# Substitutions at the interface of an antibody Fv and a DVU0772 family protein

The antibody covered a largely acidic surface of loops and helices on its target, a DVU0772 family protein from Desulfocurvus. Every structure described here, and every gain, loss or lack of change in binding, was a computational estimate rather than a measurement.

Target sequence: MSQLNQFRNLHIDWDMEPADAVALYLEWGNSGYGGSYENRVKSRNDVSNYFVVYNWEDGPTVCLVRRTMEGAEDLACLRPPADIRRRFEQEVGGNKGVYPINGEIRGWLEKELYN

Starting Fv: VH: EVQLQQSGPELVKPGASVKMSCKASGYTFTDYSMHWVKQKPGQGLEWIGYISPESGITKYNEKFKGKATLTSDKSSSTAYMELSSLTSEDSAVYYCARRSPFSYWGQGTLVTVSA VL: DIVMTQSPATLSVTPGDRVSLSCRASQSVGAKLHWYRQKSHESPRLLIKYASRSVSGIPSRFSGSGSGSDFTLSINSVEPEDVGVYYCQNTHQIPFTFGSGTKLEIK

The predicted pose of the binder on its target:
């Protein structure tokens, strides 16, 4: 039983653009995800639930974030399986920060949520 | 360059099934959901559902549960939709579209159900 | 299901006119509202995403406004190529419903 099961009926924005997911989270913080202008997009006027990857000293952790007009809250955090973590680290070159999920992580999360 | 190439038109009998395809190129197929949209002649657009190719997870508009079945094949970067128990109400053009908002659409597959 | 109501159903205009197309949602969709144009015998084309954000390759005469449940697509100087049917779409929650469309035609 996955700790994400309680959120299976939550409206999760799986199609949120990666830059928006990181920017909405980072309007108050830092990111290792590229320095594009998109990373500075301000809060939207809506509630959004979406996943981000925190890549710190212990490797990637994936968190479900609830974003409101008042701020952001981590609803749950999961450690991806070791092989997924290793491939993610290769993709980002070991750079620390907050990242959007990739397709492999999305697929893993969907199975945790909906199976 | 992102392209979604759909299979050709289908002329089918009531009660039969039809399976159409949407071959993706120009991007990593497993990174994005593939959505399907129905348009009856001279009418508007109806969202059918999506498949997430990495996980195989599907979500459907309740109206199409039992009518449409979404699958995909990662090795060929192809999404499929099967329509069952066809009636004249199923005569339409069916589009595939890569993740919302739909920046990329296939050219459409015409299905004609004729006695 | 979130119902998207578009008005008017048909809009007849002269090239150069400024026009506004309305889309109303039966409940709030925040900014998760997108606009498409479909020309005859073509696939729909995304014009505006997230209520007001521009889309690469789309002429600047197209703009969007609104949030929550009331949205407007504006064309500040209609051109003959703008003939087609315009749809709004909710992506706040599944099903990702489309509006019934506004047909834009030239007099």
């Amino acid at each position: 039983m996955s700790q994400l099961n309680q959120f299976r009926n939550l409206h999760i924005d799986w199609d949120m653009e990666p830059a928006d997911a990181v920017a909405l989270y980072l309007e108050w913080g830092n990111s290792g995800y590229g320095g594009s202008y998109e990373n500075r997009v301000k809060s939207r006027n809506d509630v959004s639930n979406y996943f981000v990857v925190y890549n710190w000293e212990d490797g990637p952790t994936v968190c479900l974030v609830r974003r409101t007009m008042e701020g952001a809250e981590d609803l749950a955090c999961l450690r991806p399986p070791a092989d997924i973590r290793r491939r993610f680290e290769q993709e980002v070159g070991g750079n620390k920060g907050v990242y959007p999920i990739n397709g492999e992580i999305r697929g893993w999360l969907e199975k945790e949520l909906y199976n | 360059e992102v392209q979604l190439q759909q299979s050709g038109p289908e002329l089918v009998k009531p009660g039969a099934s039809v399976k159409m395809s949407c071959k993706a190129s120009g991007y990593t197929f497993t990174d994005y959901s593939m959505h399907w949209v129905k348009q009856k002649p001279g009418q508007g657009l109806e969202w059918i559902g999506y498949i997430s190719p990495e996980s195989g997870i599907t979500k459907y508009n309740e109206k199409f549960k039992g009518k449409a079945t979404l699958t995909s094949d990662k090795s060929s970067s192809t999404a499929y939709m099967e329509l069952s128990s066809l009636t004249s109400e199923d005569s339409a053009v069916y589009y595939c579209a890569r993740r919302s908002p739909f920046s990329y659409w296939g050219q459409g597959t015409l299905v004609t159900v004729s006695a | 299901d979130i119902v998207m109501t578009q008005s008017p159903a048909t809009l007849s205009v002269t090239p150069g006119d400024r026009v506004s197309l309305s889309c109303r949602a039966s409940q709030s969709v925040g900014a998760k509202l997108h606009w498409y144009r479909q020309k005859s015998h073509e696939s729909p084309r995304l014009l505006i995403k997230y209520a007001s954000r521009s889309v690469s390759g789309i002429p600047s005469r197209f703009s969007g406004s609104g949030s929550g449940s009331d949205f407007t697509l504006s064309i500040n100087s209609v051109e003959p190529e703008d003939v087609g049917v315009y749809y709004c779409q909710n992506t706040h929650q599944i099903p990702f419903t489309f509006g019934s469309g506004t047909k834009l035609e030239i007099k």

Residues are numbered sequentially along each chain, not by an antibody scheme. HC and LC mark the binder's heavy and light chains, and residues without a chain label belong to the target. Initially, the HC met loop residue Asp15 and a helical face from Gly103 to Tyr114, while the LC reached His11, Asp13, Glu17 and Asp20. Each design was compared with the baseline, the best sequence up to that point, beginning with the starting Fv.

Design 1 combined HC Y50F/S55V with LC V29I. HC Tyr50 had grazed Trp14, Arg106 and Glu110, HC Ser55 had lain against Gly107 and Lys111 and hydrogen-bonded to Glu110, and LC Val29 had no persistent contact. Predicted affinity was much lower. The valine retained only Gly107, and HC Ile57 and HC Lys59 lost Tyr114. Removing hydroxyls near Glu110 probably loosened the hold on this helix.

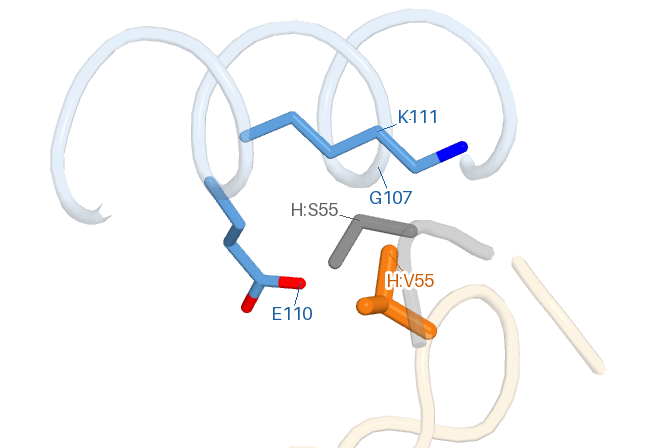
HC S55V beside Gly107, Glu110 and Lys111, with the old side chain gray, the new one orange and target residues blue. Throughout, dashed lines are the polar contacts of just the one model drawn; the text follows the consensus of the predictions, so the two can differ.

Design 2 carried HC S33G/S100G and LC H92F. Both serines had hydrogen-bonded to Asp15, HC Ser100 through its backbone, while LC His92 had brushed His11. The substitutions were predicted to impair binding severely. Neither glycine bonded to Asp15, and the phenylalanine only skimmed His11 and Val47. Glycine lacks a hydroxyl and makes loops more flexible, which may have disorganized the donors around the carboxylate.

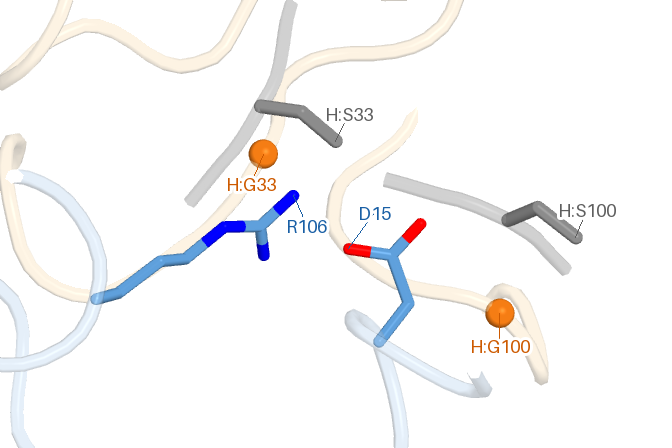
HC S33G/S100G with Asp15 and Arg106.

Design 3 paired HC H35E with LC K32G, replacing a hydrogen-bond partner of Asp15 and a salt-bridge partner of Asp13. This was expected to reduce affinity. Neither new residue held a contact, and the pose shifted, with HC Arg99 forming a salt bridge to Asp15 but nearing the like-charged Arg106. Adding an acid and removing a base likely suited this acidic loop poorly.

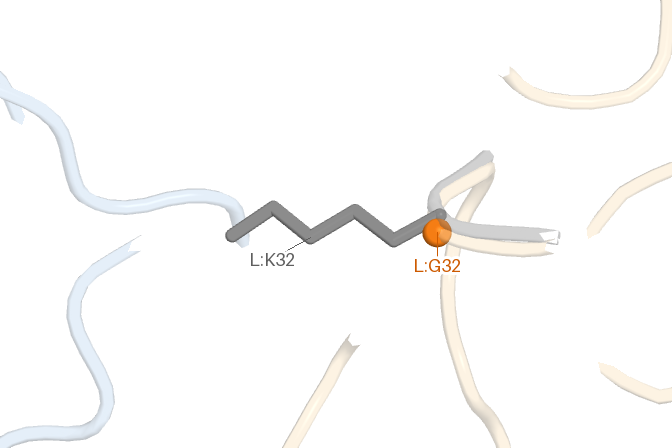
LC K32G, with the old binder laid onto the new pose and no target residue near enough to draw.

Design 4 introduced HC S52D and LC K32Y. HC Ser52 had hydrogen-bonded to Glu110, and LC Lys32 had paired with Asp13. Predicted affinity fell sharply. The complex could not be modelled reliably, so the new contacts were unknown. Repulsion between the aspartate and Glu110 was plausible, as was a poor fit for the tyrosine ring.

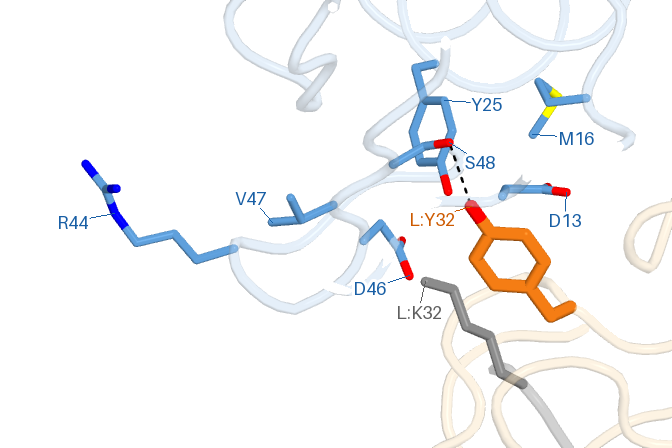
LC K32Y amid target residues including Asp13, Arg44 and Asp46.

Design 5 tested HC Y50K/I57Y. HC Tyr50 had sat at the edge of Trp14, Arg106 and Glu110, and HC Ile57 had rested against Glu110 and Tyr114. The pair was predicted to impair binding greatly. No dependable binding orientation emerged. The lysine may have lacked the ring's supporting shape, or the new tyrosine may have crowded the helix.

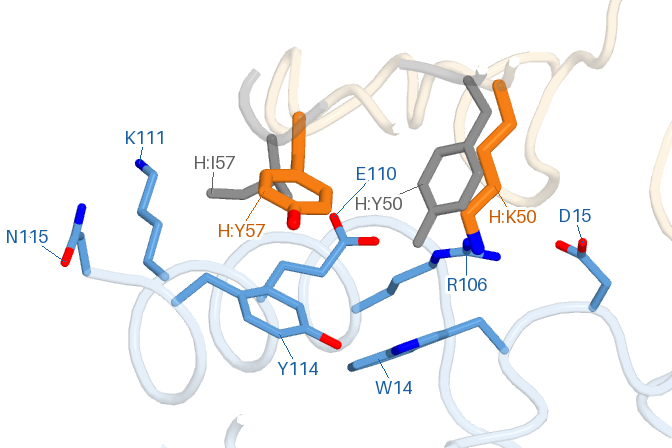
HC Y50K/I57Y near Trp14, Arg106, Glu110 and Tyr114.

Design 6 joined HC Y50L to LC K49R/F96P. Besides the lightly engaged HC Tyr50, it altered LC Lys49, a framework residue salt-bridged to Glu17, and LC Phe96, which had no lasting target contact. Expected affinity was far lower. The arginine paired with Asp20 instead, the leucine and proline held no contacts, and LC Gln93 lost His11. Conserving a charge had not conserved its partner, although the leucine or the backbone-constraining proline could also have been responsible.

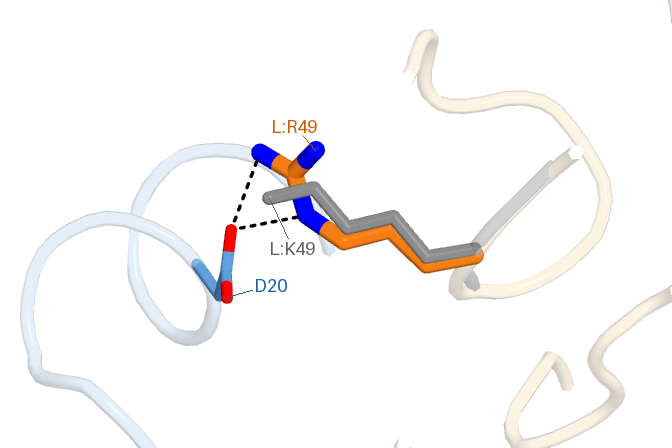
LC K49R and Asp20, with the old binder laid onto the new pose.

Design 7 used HC Y50R/I57E, exchanging the ring near Arg106 and the aliphatic contact with Glu110 and Tyr114 for charged groups. A large drop in affinity was predicted. The binder's placement was too uncertain to assign contacts, but each new charge risked repulsion, the arginine from Arg106 and the glutamate from Glu110.

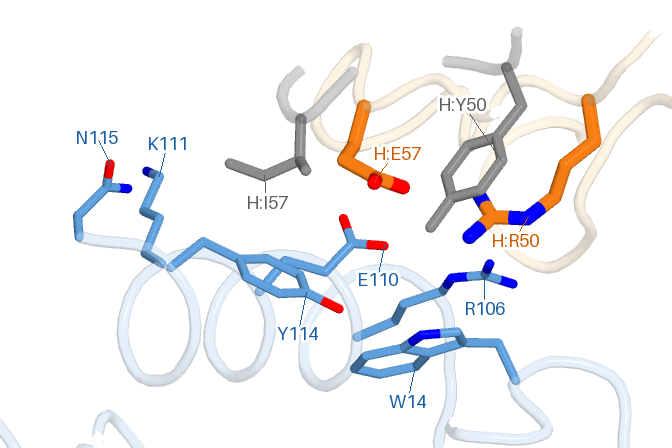
HC Y50R/I57E near Arg106, Glu110 and Tyr114.

Design 8 comprised HC T30I and LC A31S. HC Thr30 had only glanced off Gly103, and LC Ala31 off Asp46. Together they were predicted to improve binding, and both entered the baseline. The isoleucine settled against Gly103, and the serine contacted and hydrogen-bonded to Asp46, though HC Glu54 lost its packing with Glu104. Both matches made chemical sense: a helical glycine leaves room for a nonpolar neighbor, and a carboxylate readily accepts a hydroxyl's hydrogen.

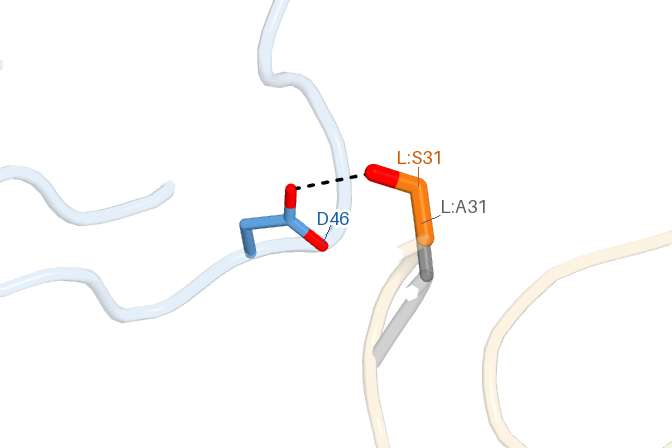
LC A31S beside Asp46.

Design 9 made the substitutions HC D31H and LC Q93N. HC Asp31 had hydrogen-bonded to the Gly103 backbone, and LC Gln93 had lain against His11 and bonded to it. Predicted affinity was lower. The histidine touched Gly103 without a hydrogen bond, while the shorter asparagine scarcely reached His11. Aspartate can accept a bond from an exposed backbone amide near the start of a helix, a role the histidine may have filled poorly.

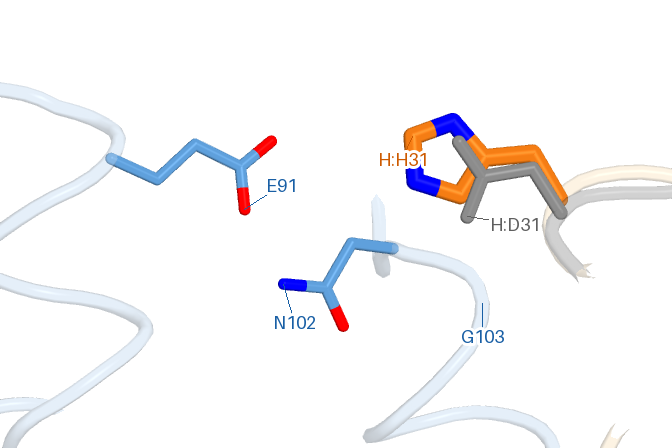
HC D31H with Glu91, Asn102 and Gly103.

Design 10 contained HC D31T/S55E/P101R. The original aspartate had bonded to the Gly103 backbone, the serine had bonded to Glu110, and the proline had brushed Glu17. The combination was expected to reduce affinity drastically. It gave no trustworthy complex. Possible causes included the loss of both hydrogen-bonding partners, a new acid facing Glu110, and a less rigid CDR-H3 without its proline.

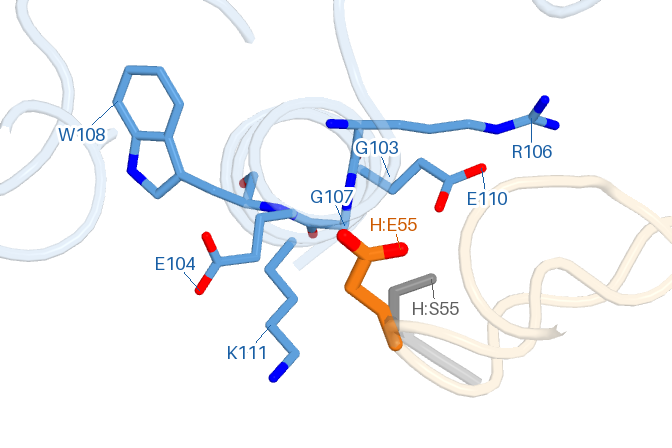
HC S55E near Gly107, Glu110 and Lys111, with the variant laid onto the earlier pose.

Design 11 brought in HC I30N/S52W, at the nonpolar contact with Gly103 and a hydroxyl bonded to Glu110. Binding was predicted to be strongly impaired. The pose was unresolved, but tryptophan was probably too large for the serine's place. Both designs that replaced HC Ser52 had fared badly, consistent with a need for a small donor, although neither changed it alone.

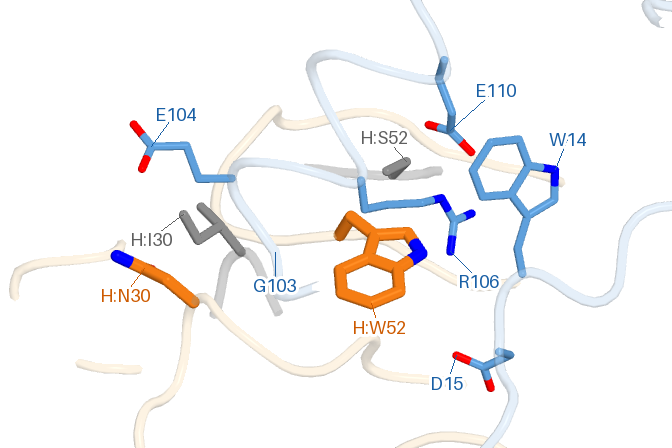
HC I30N/S52W near Gly103, Arg106 and Glu110.

Design 12 featured HC D31T/I57R, altering the bond to the Gly103 backbone and the contact with Glu110 and Tyr114. Predicted affinity was much lower. No credible arrangement was found, even though arginine might have complemented Glu110. Aromatic, acidic and basic replacements of HC Ile57 had all accompanied large predicted losses, suggesting that compact nonpolar shape mattered, though each came with another substitution.

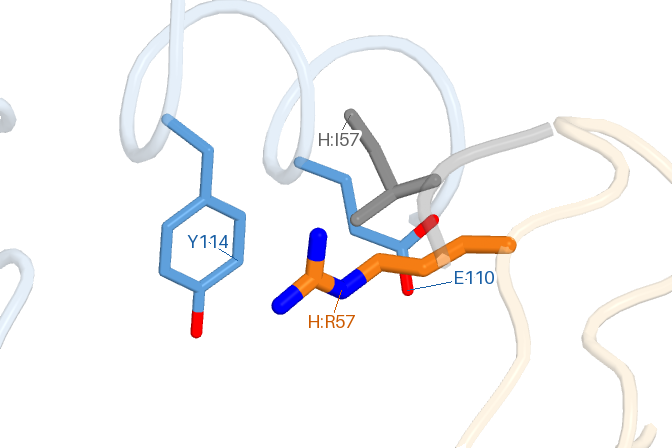
HC I57R beside Glu110 and Tyr114.

Design 13 applied LC K49Y/Y50F. LC Lys49 had lain against Glu17 in a salt bridge, and LC Tyr50 had lightly touched Asp15, Met16, Glu17 and Asp20. This was expected to reduce affinity substantially. The new contacts could not be determined. Stripping a positive charge and a hydroxyl from these positions probably left the nearby carboxylates short of partners.

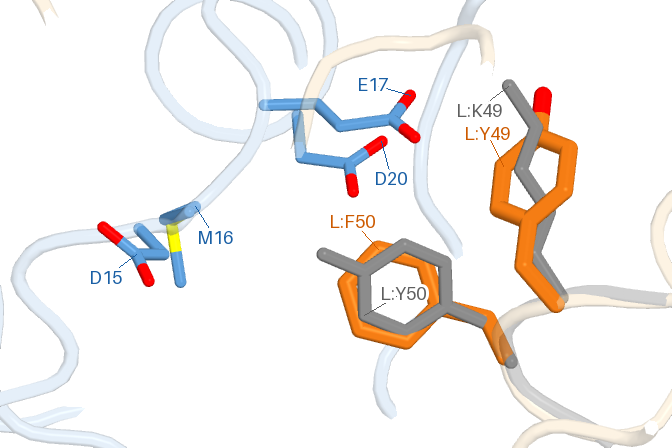
LC K49Y/Y50F with Asp15, Met16, Glu17 and Asp20, the variant laid onto the earlier pose.

Design 14 coupled HC Y32E with LC S54L, at positions that had made no consistent contact with the target. The pair was expected to enhance affinity and was carried into the baseline. Neither new residue engaged the target either. Elsewhere, HC Ser52 gained a hydrogen bond to Arg106 and HC Arg99 gained one to the Met16 backbone, while LC Gln93 lost its bond to His11. Direct contacts did not explain the result, so any effect on loop positioning remained conjecture.

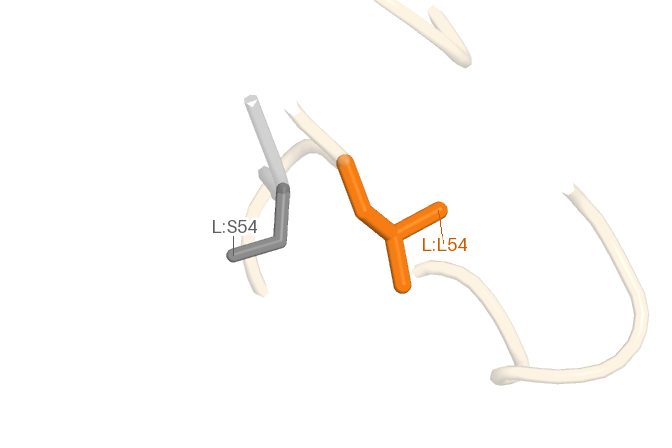
LC S54L, with no target residue near enough to draw.

Design 15 consisted of HC E54A and LC I94L/F96L. HC Glu54 had pressed against Gly103, Glu104 and Gly107, its charge close to that of Glu104, whereas neither LC residue had held a contact. Predicted affinity was higher, and all three substitutions joined the baseline. The alanine only skimmed the helix, LC Leu94 nestled against His11, and LC Leu96 stayed clear of the target. HC Ser33 gained a bond to Arg106, and LC Ser31 a backbone bond to Asn45. Relieved repulsion and new contacts apparently outweighed losing the LC Lys32 salt bridge to Asp13 and the bonds from HC Arg99 to the target backbone.

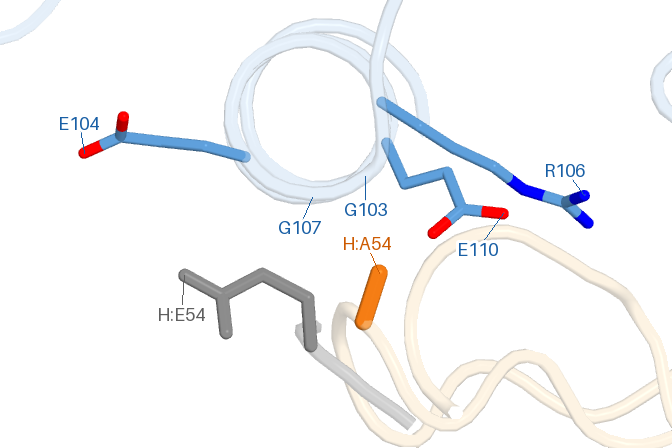
HC E54A beside Gly103, Glu104, Arg106, Gly107 and Glu110.

Design 16 set HC H35K alongside LC S31N/Y50T. HC His35 had hydrogen-bonded to Asp15, LC Ser31 to Asn45 and Asp46, and LC Tyr50 had leaned on Arg44. The set was predicted to impair binding heavily. The lysine formed a salt bridge with Asp15, but HC Ser100 lost its backbone bond there and HC Ser33 its bond to Arg106. The asparagine touched Asn45 and Asp46 without hydrogen bonding, and the threonine lost Arg44. A new salt bridge seemingly could not repay the disruption of closely fitted contacts.

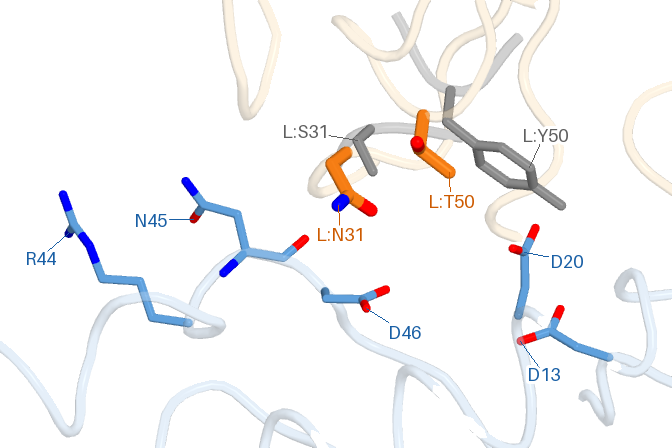
LC S31N/Y50T with Arg44, Asn45 and Asp46.

Design 17 examined HC D31G/S33N. HC Asp31 had bonded to the Gly103 backbone, and HC Ser33 to Asp15 and Arg106. Expected affinity declined. The asparagine preserved those partners and fitted against Asp15, and HC Arg99 gained a salt bridge to Glu17. However, the glycine only brushed Gly103 and Arg106, and HC Ser55 slipped from Gly107. Losing the aspartate was the likelier cause, in keeping with the other designs that replaced it.

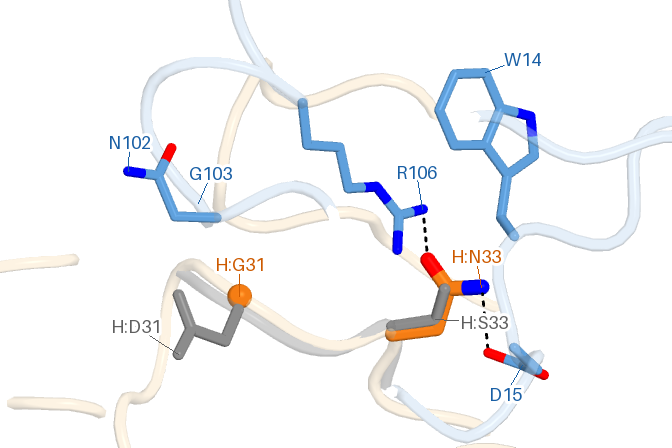
HC D31G/S33N near Asp15, Gly103 and Arg106.

Design 18 combined HC S55Y with LC R53K. HC Ser55 had sat against Gly107 and hydrogen-bonded to Glu110, and LC Arg53 had formed a salt bridge with Asp20. Predicted affinity was far lower. The tyrosine lay across Gly107, Trp108 and Lys111 without bonding to Glu110, and HC Ile57 lost Tyr114. The shorter lysine left Asp20 and merely grazed Ser43 and Arg44. Neither added surface nor conserved charge appeared to replace the specific polar pairings.

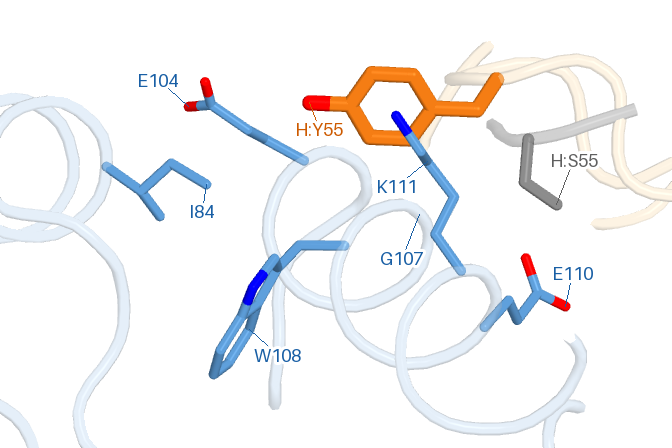
HC S55Y near Gly107, Trp108, Glu110 and Lys111.

The best sequence overall was design 15, which had accumulated HC T30I/Y32E/E54A and LC A31S/S54L/I94L/F96L. Its interface was modelled with confidence, and its predicted affinity was far higher than that of the starting Fv.

Final Fv: VH: EVQLQQSGPELVKPGASVKMSCKASGYTFIDESMHWVKQKPGQGLEWIGYISPASGITKYNEKFKGKATLTSDKSSSTAYMELSSLTSEDSAVYYCARRSPFSYWGQGTLVTVSA VL: DIVMTQSPATLSVTPGDRVSLSCRASQSVGSKLHWYRQKSHESPRLLIKYASRLVSGIPSRFSGSGSGSDFTLSINSVEPEDVGVYYCQNTHQLPLTFGSGTKLEIK

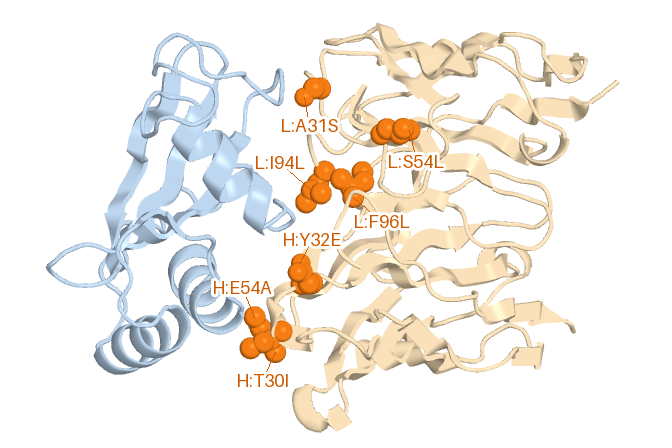
The final complex, with the target pale blue, the binder pale orange and side chains that differ from the start as orange spheres.

Because substitutions always came in groups, preferences at single positions remained inferences. Around Asp15, the predictions favored the compact hydrogen-bonding set of HC Ser33, HC His35 and HC Ser100, with HC Arg99 alongside. Along the helix, they favored nonpolar HC Ile30 and the acceptor HC Asp31 at Gly103, a small neutral residue at HC position 54 near Glu104, and small hydroxyls at HC Ser52 and HC Ser55 for Glu110. HC Ile57 and HC Lys59 covered Tyr114, and retaining HC Tyr50 was favored despite its light contacts.

On the LC, the predictions favored Lys49 and Arg53 for the target's Glu17 and Asp20. They also favored the small hydroxyl of LC Ser31 at Asn45 and Asp46, the ring of LC Tyr50 at Arg44, and nonpolar LC Leu94 at His11. LC Lys32 ended up bonded to Val47 and Ser48, so its original salt bridge appeared dispensable. The predictions argued against acids facing the target's carboxylates, bulky residues in place of the serines at Glu110, glycines in place of hydrogen-bonding residues, and assuming that lysine and arginine were interchangeable.